Reading nanobody mutations against an FkbM methyltransferase

A surface that mixes oily side chains with charged ones sets a binder a chemical problem: covering the oily parts sheds water favorably, but burying a polar group is costly unless it finds a new partner. Our site is such a surface, made of helices, strands and loops on an FkbM methyltransferase domain-containing protein from Verrucomicrobiota. Every structure and every verdict on binding here comes from a computed prediction of the interface, not from measurement.

Target sequence: MRMTCVRGHHIWPAPLTQNSVVVDAGAHRGEFSAEIIRRFGCQCHLIEANPELAKNLTVAGAASITAAALGACDGRGTLHVSENLEAAGLFNASAATTGVEVETISLATLMERLGITEIDILKLDIEGAEFELFVSTPDDVLRRIGQITVEFHDFKLYFRGRGLFENARERLIALGFICCNMAFRTHGDVLFLNPGRTGLRLWQSFYARWFARCDAKLRKSLRGQR

Starting nanobody: QVQLVESGGGSVQAGGSLRLSCAASGSLLFYNYAGWFRQAPGKEREGVAALRIADGRTYYADSVKGRFTVSLDNAKNTVYLQMNSLKPEDTALYYCAAIFNFRYSSRTSGSLVYWGQGTQVTVSA

A model of the two together, with the target as the first chain:
Amino acid sequence: MRMTCVRGHHIWPAPLTQNSVVVDAGAHRGEFSAEIIRRFGCQCHLIEANPELAKNLTVAGAASITAAALGACDGRGTLHVSENLEAAGLFNASAATTGVEVETISLATLMERLGITEIDILKLDIEGAEFELFVSTPDDVLRRIGQITVEFHDFKLYFRGRGLFENARERLIALGFICCNMAFRTHGDVLFLNPGRTGLRLWQSFYARWFARCDAKLRKSLRGQR
Amino acid sequence: QVQLVESGGGSVQAGGSLRLSCAASGSLLFYNYAGWFRQAPGKEREGVAALRIADGRTYYADSVKGRFTVSLDNAKNTVYLQMNSLKPEDTALYYCAAIFNFRYSSRTSGSLVYWGQGTQVTVSA
Repeated sequence: MRMTCVRGHHIWPAPLTQNSVVVDAGAHRGEFSAEIIRRFGCQCHLIEANPELAKNLTVAGAASITAAALGACDGRGTLHVSENLEAAGLFNASAATTGVEVETISLATLMERLGITEIDILKLDIEGAEFELFVSTPDDVLRRIGQITVEFHDFKLYFRGRGLFENARERLIALGFICCNMAFRTHGDVLFLNPGRTGLRLWQSFYARWFARCDAKLRKSLRGQR
Repeated sequence: QVQLVESGGGSVQAGGSLRLSCAASGSLLFYNYAGWFRQAPGKEREGVAALRIADGRTYYADSVKGRFTVSLDNAKNTVYLQMNSLKPEDTALYYCAAIFNFRYSSRTSGSLVYWGQGTQVTVSA
């Protein structure tokens, strides 16, 4: 069985069943979860910080939809949604806050709220909150995760982003995860596999660590002649 | 999770100076911006000054430009606001903020702002 790509995120599909639990953090329009449900029938929990997007999410077969920002700890934050990406607009005199208060939630609290004890796939596309999440989440909680597929945004953190990625990677490796960086020049497509939770055999672990990126790039290149 | 603790507020006569400090419990390296907001009685909270963590570029509200300076001490994980030539109009509760920019898709984005408890600045005529 090969790795597969779902909405720009690589996953290891072999251990997935209809009973597998998926947490889709940064769900947006729910496209990742919709494809996972269609292909594998998993129990998908969608997490979306934007209350308006979360309210309007309609993904057939979704197990839940939670309007919260997944992050380091429980609390509240102010969400400012804009077509422009510059936070400088928050500082103009005419830019009185139009923000919406949102709940922030830790992974441990989210799991308790959802009544889940294990996660087969954790998808993280939360735009920079990934690093603090990996620092703050207890070892015990991280060990309950089978796969973590993540888009890191370390390029937005300039000089400091590289150290933050390496710190997160080193922590997860120390917990027994195998890191598969599926992108060559960035950390925009990283997969962490927990062999103890996914049933990976030694040869599959060796393949994932050393060969999976090159094999995926080769297959994409052969298709890319289209 | 970042906890932001402001200090350095107080009372000063017009034309005076104050320096606000904001100690962060978590690394500010995880954030896109760190900065200062203020809220005067009966008014909405407004942005005062910010620093982009990636490259140190600074941003100021027009009302404070030239008088206020925001800075970051990486070693102390502390954001400062140097306030000079203070006016009675600067009287407000000043909040430290840490800001994530995030993108839901290639075209949709947002900012999540975490706040401190605030420190009072009072400028008398």

Residues are numbered sequentially along each chain, not by an antibody scheme. Mutations are always in the nanobody, whose binding loops are CDR1, CDR2 and CDR3. Each candidate is built on, and compared with, the best design so far. Initially that is the starting nanobody, which cannot be placed reliably on the target.

The first candidate combines Tyr31Glu in CDR1 with Ser111Gly in CDR3, and it ranks worse. An aromatic ring gives way to a negative charge and CDR3 gains flexibility, but with the placement uncertain, no contact explains the result.

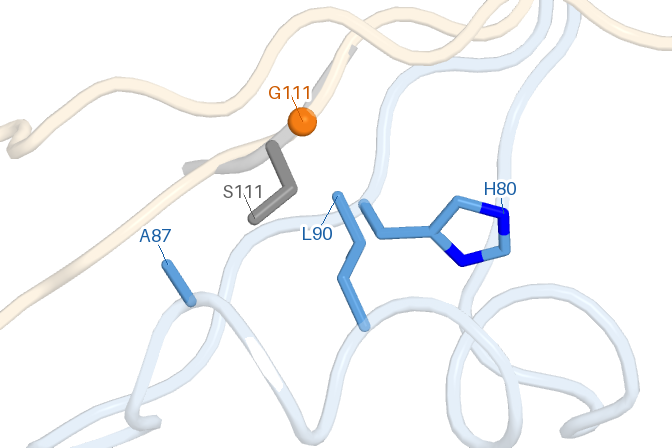
Ser111Gly near target His80, Ala87 and Leu90, with the old side chain gray, the new one orange and the target's residues blue. The close-ups each come from a single predicted structure, whose polar contacts are dashed; the text goes by what most predictions agree on, which may be fewer bonds.

Tyr33Phe in CDR1 and Leu112Gly in CDR3 are together predicted to impair binding. One removes a hydroxyl and the other a whole hydrophobic side chain. Neither model is dependable enough to say which loss matters.

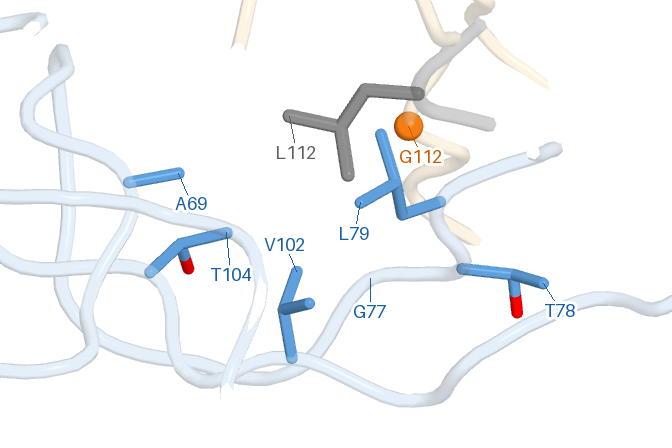
Leu112Gly near target Gly77, Thr78, Leu79 and Val102.

Pairing Phe30Pro in CDR1 with Gly110Asp in CDR3 is computed to be unfavorable. Proline restricts the backbone and aspartate adds a charge, though again there are no trustworthy contacts to interpret.

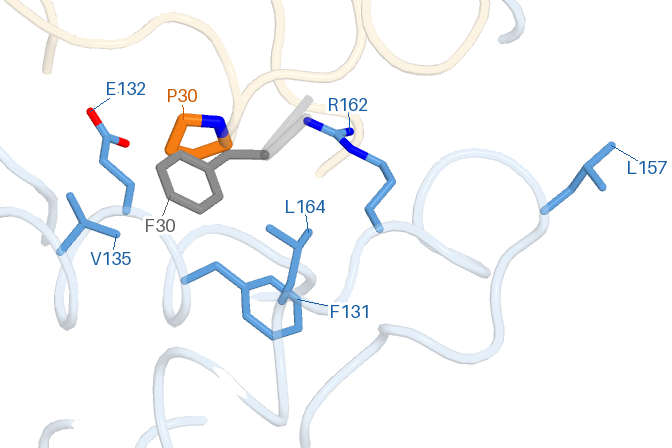
Phe30Pro near target Phe131, Glu132, Val135 and Leu164.

The next candidate carries Leu29Val in CDR1, Ala50Lys in CDR2, and Leu112Glu and Val113Thr in CDR3, and ranks worse. Most of these make nonpolar positions polar or charged, but their effects cannot be separated and the placement stays unresolved.

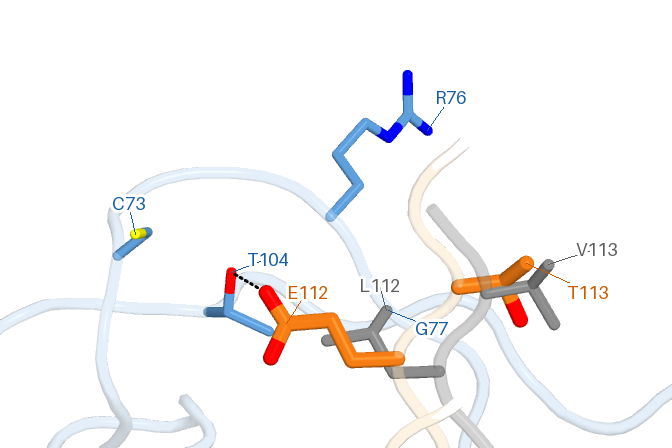
Leu112Glu and Val113Thr near target Cys73, Arg76, Gly77 and Thr104, with the old binder laid onto the new pose.

Ala54Ser, in CDR2, leaves predicted binding about the same. The added hydroxyl does not settle the nanobody on the target, and it is not kept.

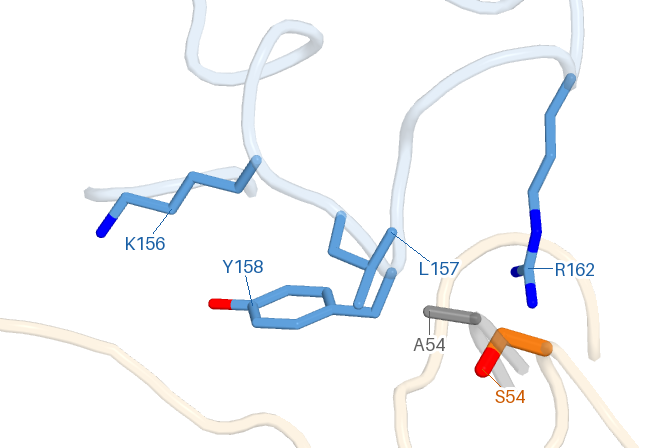
Ala54Ser near target Lys156, Leu157, Tyr158 and Arg162.

Leu112Lys on its own is predicted to be harmful. Glycine, glutamate and lysine at this CDR3 position have now all appeared in poorer candidates. That suggests a preference for a hydrophobic side chain, although only lysine is tested alone and none gives a reliable structure.

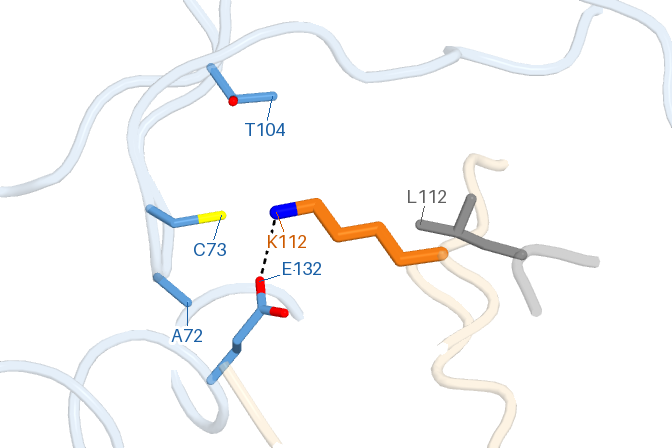
Leu112Lys near target Ala72, Cys73 and Thr104, with the old binder laid onto the new pose.

With Ser105Asn in CDR3, the ranking hardly moves. One small polar residue replaces another, the placement remains uncertain, and the starting sequence is still the best design so far.

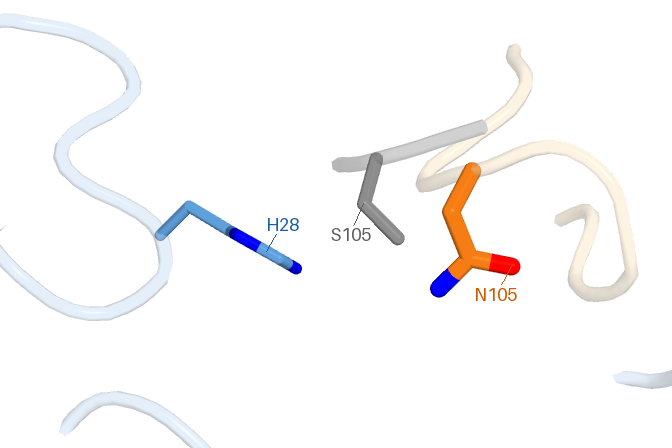
Ser105Asn near target His28.

Gly110Tyr, also in CDR3, is predicted to improve binding. The complex now takes a credible shape, in which the tyrosine lies against target Asn50, Leu79 and Val81 and hydrogen-bonds to Asn50. A ring covering hydrophobic strand residues plausibly supplies an anchor that glycine cannot. Because the mutation is made alone, it earns the credit, and it is carried forward.

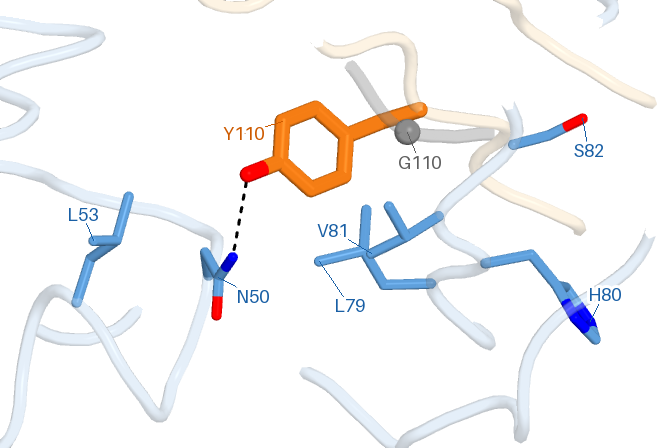
Gly110Tyr near target Asn50, Leu79, His80 and Val81.

Leu29Pro in CDR1 with Tyr59Lys in CDR2 makes little difference to predicted binding. Leu29 only grazes target Arg160, whereas the proline's backbone accepts a hydrogen bond from target Arg162. Lys59 gives up the tyrosine's hydrogen bond to target Glu86 and its contact with Ala87, keeps Ala88 and reaches Phe91. Gains and losses may cancel, and neither mutation is kept.

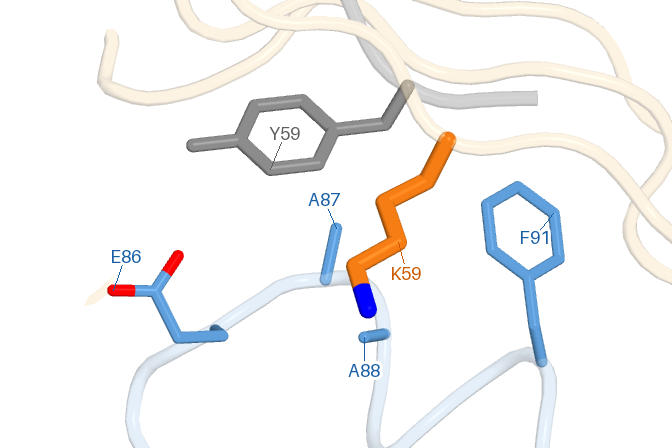
Tyr59Lys near target Glu86, Ala87, Ala88 and Phe91.

Ala54Asp in CDR2 and Ser105Pro in CDR3 are computed to be favorable as a pair. Where alanine brushes target Tyr158 and Arg160, aspartate rests more fully against Tyr158. Proline lightly touches target His28, while serine has no consistent partner. Such modest contacts explain little, though proline might help by stiffening the loop. Both mutations pass into the best design so far.

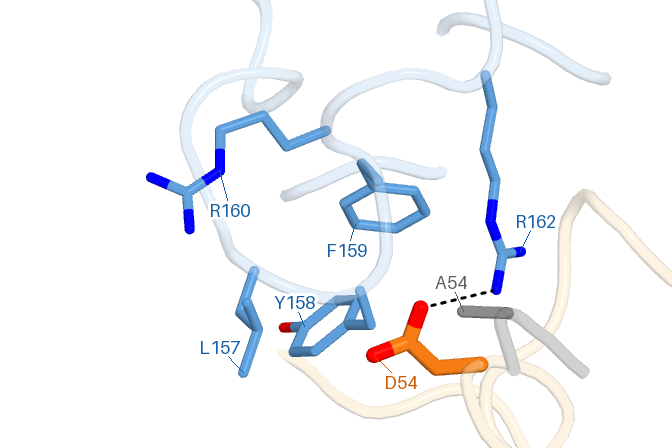
Ala54Asp near target Tyr158, Arg160 and Arg162.

A candidate with Phe100Leu, Thr108Ile, Ser109Gly and Ser111Ala, all in CDR3, ranks better. Leu100 keeps the phenylalanine's contacts with target Gly128 and Ala129 but lets go of Glu127. Ile108, like the threonine, skims target Val81 and Ser82, and now His28 too. Gly109 loses contact with target Leu85, while Ala111 gains target Leu90.

The backbone hydrogen bonds from binder 109 to target Ser82 and from binder 111 to target His80 both survive. This stretch pairs with the target's strand through its main chain, so the serine hydroxyls appear dispensable. All four mutations are kept, with no way to single one out.

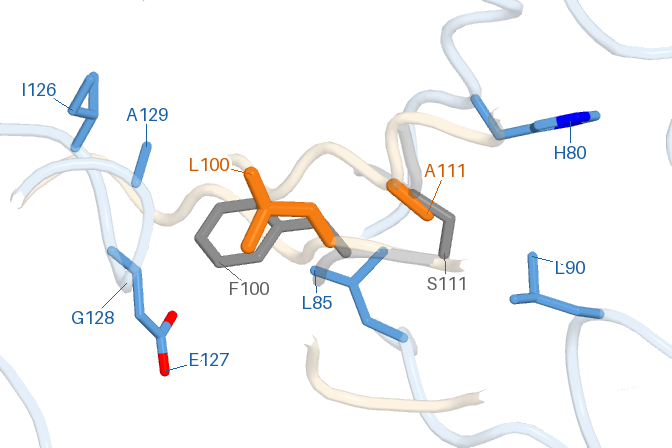
Phe100Leu and Ser111Ala near target His80, Leu90, Gly128 and Ala129.

Leu100Ser together with Phe102Asn, both in CDR3, is predicted to impair binding. Serine no longer holds against target Gly128 and Ala129. Asn102 leans on target Glu127, replacing the phenylalanine's faint contacts with Leu85, Ile126 and Glu127. Elsewhere, binder Leu112 picks up target Thr78 and binder Ala111 loses target Leu90. Losing the nonpolar cover at position 100 is a likely cause, but it is not isolated, and both mutations are dropped.

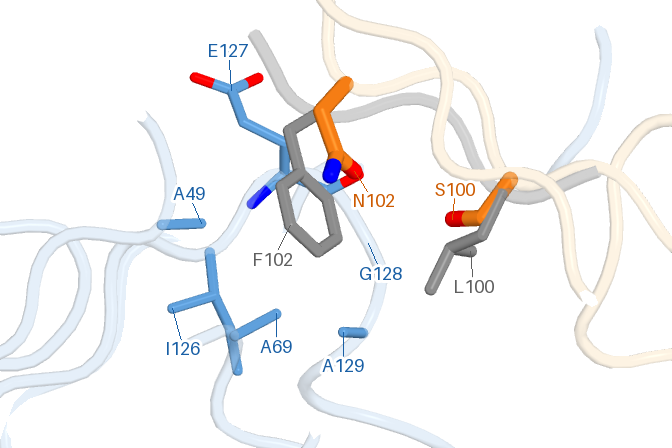
Phe102Asn and Leu100Ser near target Ile126, Glu127, Gly128 and Ala129.

Leu29Trp in CDR1 with Phe102Gly in CDR3 is predicted to be helpful. Position 29 moves from target Arg162 to Leu164, a natural partner for a large ring, and Gly102 retains just a trace of contact with target Glu127. Binder Tyr33 shifts from target Glu86 to Ala88, and binder Asn101 gains target Ala87 as binder Tyr59 loses it. Binder Tyr110 also loses its hydrogen bond to target Asn50, which suggests that bond is not essential. Both mutations go forward, and since the ring at 102 can be spared here, suspicion for the previous result falls further on Ser100.

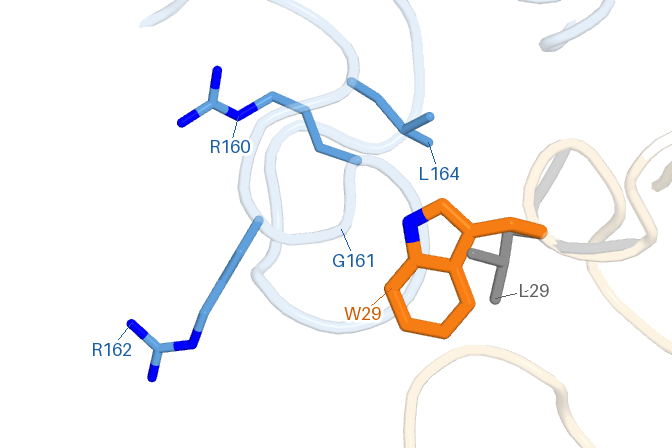
Leu29Trp near target Arg160, Arg162 and Leu164.

Combining Tyr31Phe in CDR1 with Arg107Trp in CDR3 ranks far worse. Phenylalanine still lies against target Glu132 but lacks the hydroxyl that hydrogen-bonds to it. Tryptophan only grazes target Glu83, where arginine offers a positive charge and light contact with Ser82, Glu83 and Asn84. New contacts from binder Tyr104, Leu112 and Tyr114 to target Glu127, Ala69 and Cys73, respectively, do not compensate. Each mutation takes a polar partner away from a glutamate, so either or both could be responsible, and neither is kept.

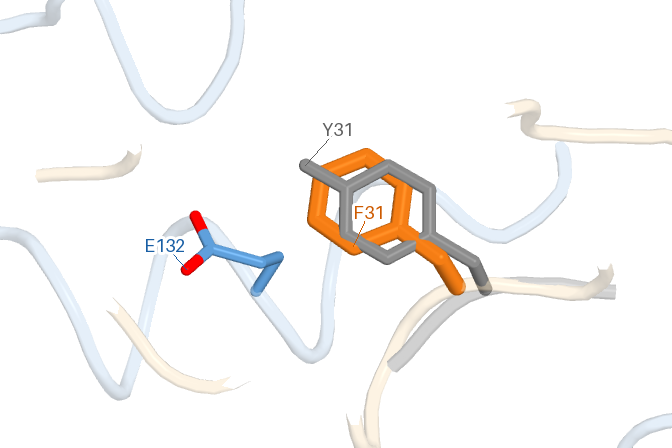
Tyr31Phe beside target Glu132.

Tyr59Phe in CDR2 with Pro105Asn in CDR3 is computed to be favorable. Either ring at 59 rests on target Ala88, and the tyrosine's hydroxyl has no hydrogen bond to the target left to lose. Neither residue at 105 makes a lasting contact. The visible gain lies nearby, where binder Arg107 forms a salt bridge with target Glu83 and binder Ile108 settles against the same residue. Removing proline may let the loop adjust, but that is an inference from a double mutation. Both are kept.

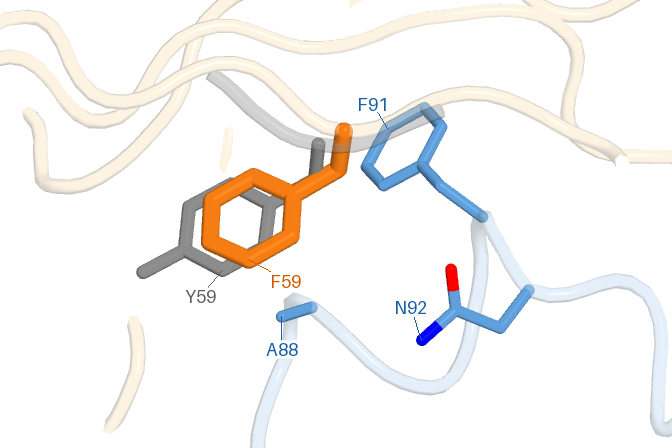
Tyr59Phe near target Ala88, Phe91 and Asn92.

This candidate is the best overall, ranking far better than the start and having a confidently predicted interface. It carries Leu29Trp, Ala54Asp, Tyr59Phe, Phe100Leu, Phe102Gly, Ser105Asn, Thr108Ile, Ser109Gly, Gly110Tyr and Ser111Ala.

Final nanobody: QVQLVESGGGSVQAGGSLRLSCAASGSLWFYNYAGWFRQAPGKEREGVAALRIDDGRTFYADSVKGRFTVSLDNAKNTVYLQMNSLKPEDTALYYCAAILNGRYNSRIGYALVYWGQGTQVTVSA

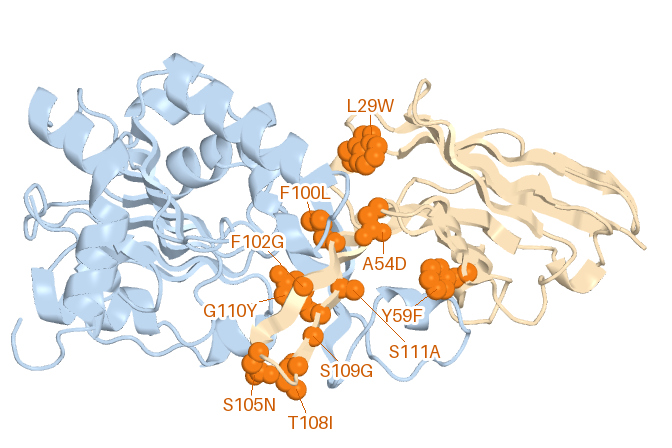
The whole final complex, with the target pale blue, the binder pale orange and side chains that differ from the start as orange spheres.

The predictions favor a CDR3 that runs along the target's strand, with the backbone of binder residues 107, 109, 111 and 113 hydrogen-bonded to target Asn84, Ser82, His80 and Thr78, respectively. Small side chains suffice at 109 and 111. The clearest preferences are an aromatic residue at 110, covering target Leu79 and Val81, and a hydrophobic one at 112, against target Gly77 and Leu79.

Around that strand, the models favor nonpolar contact: binder Leu100 on target Gly128 and Ala129, binder Phe30 on target Phe131, Val135 and Leu164, and binder Phe59 on target Ala88. Binder Phe37, Ala50 and Ile99 surround target Phe91, although none is tested alone. Binder Trp29 and Asp54 show no firm contacts in the final model, so their roles are less certain.

The target's glutamates appear to want polar partners, with the hydroxyl of binder Tyr31 for Glu132 and the charge of binder Arg107 for Glu83. The predictions argue against removing those partners together, against putting a charge at 112 and, more tentatively, against shrinking position 100 to a small polar residue.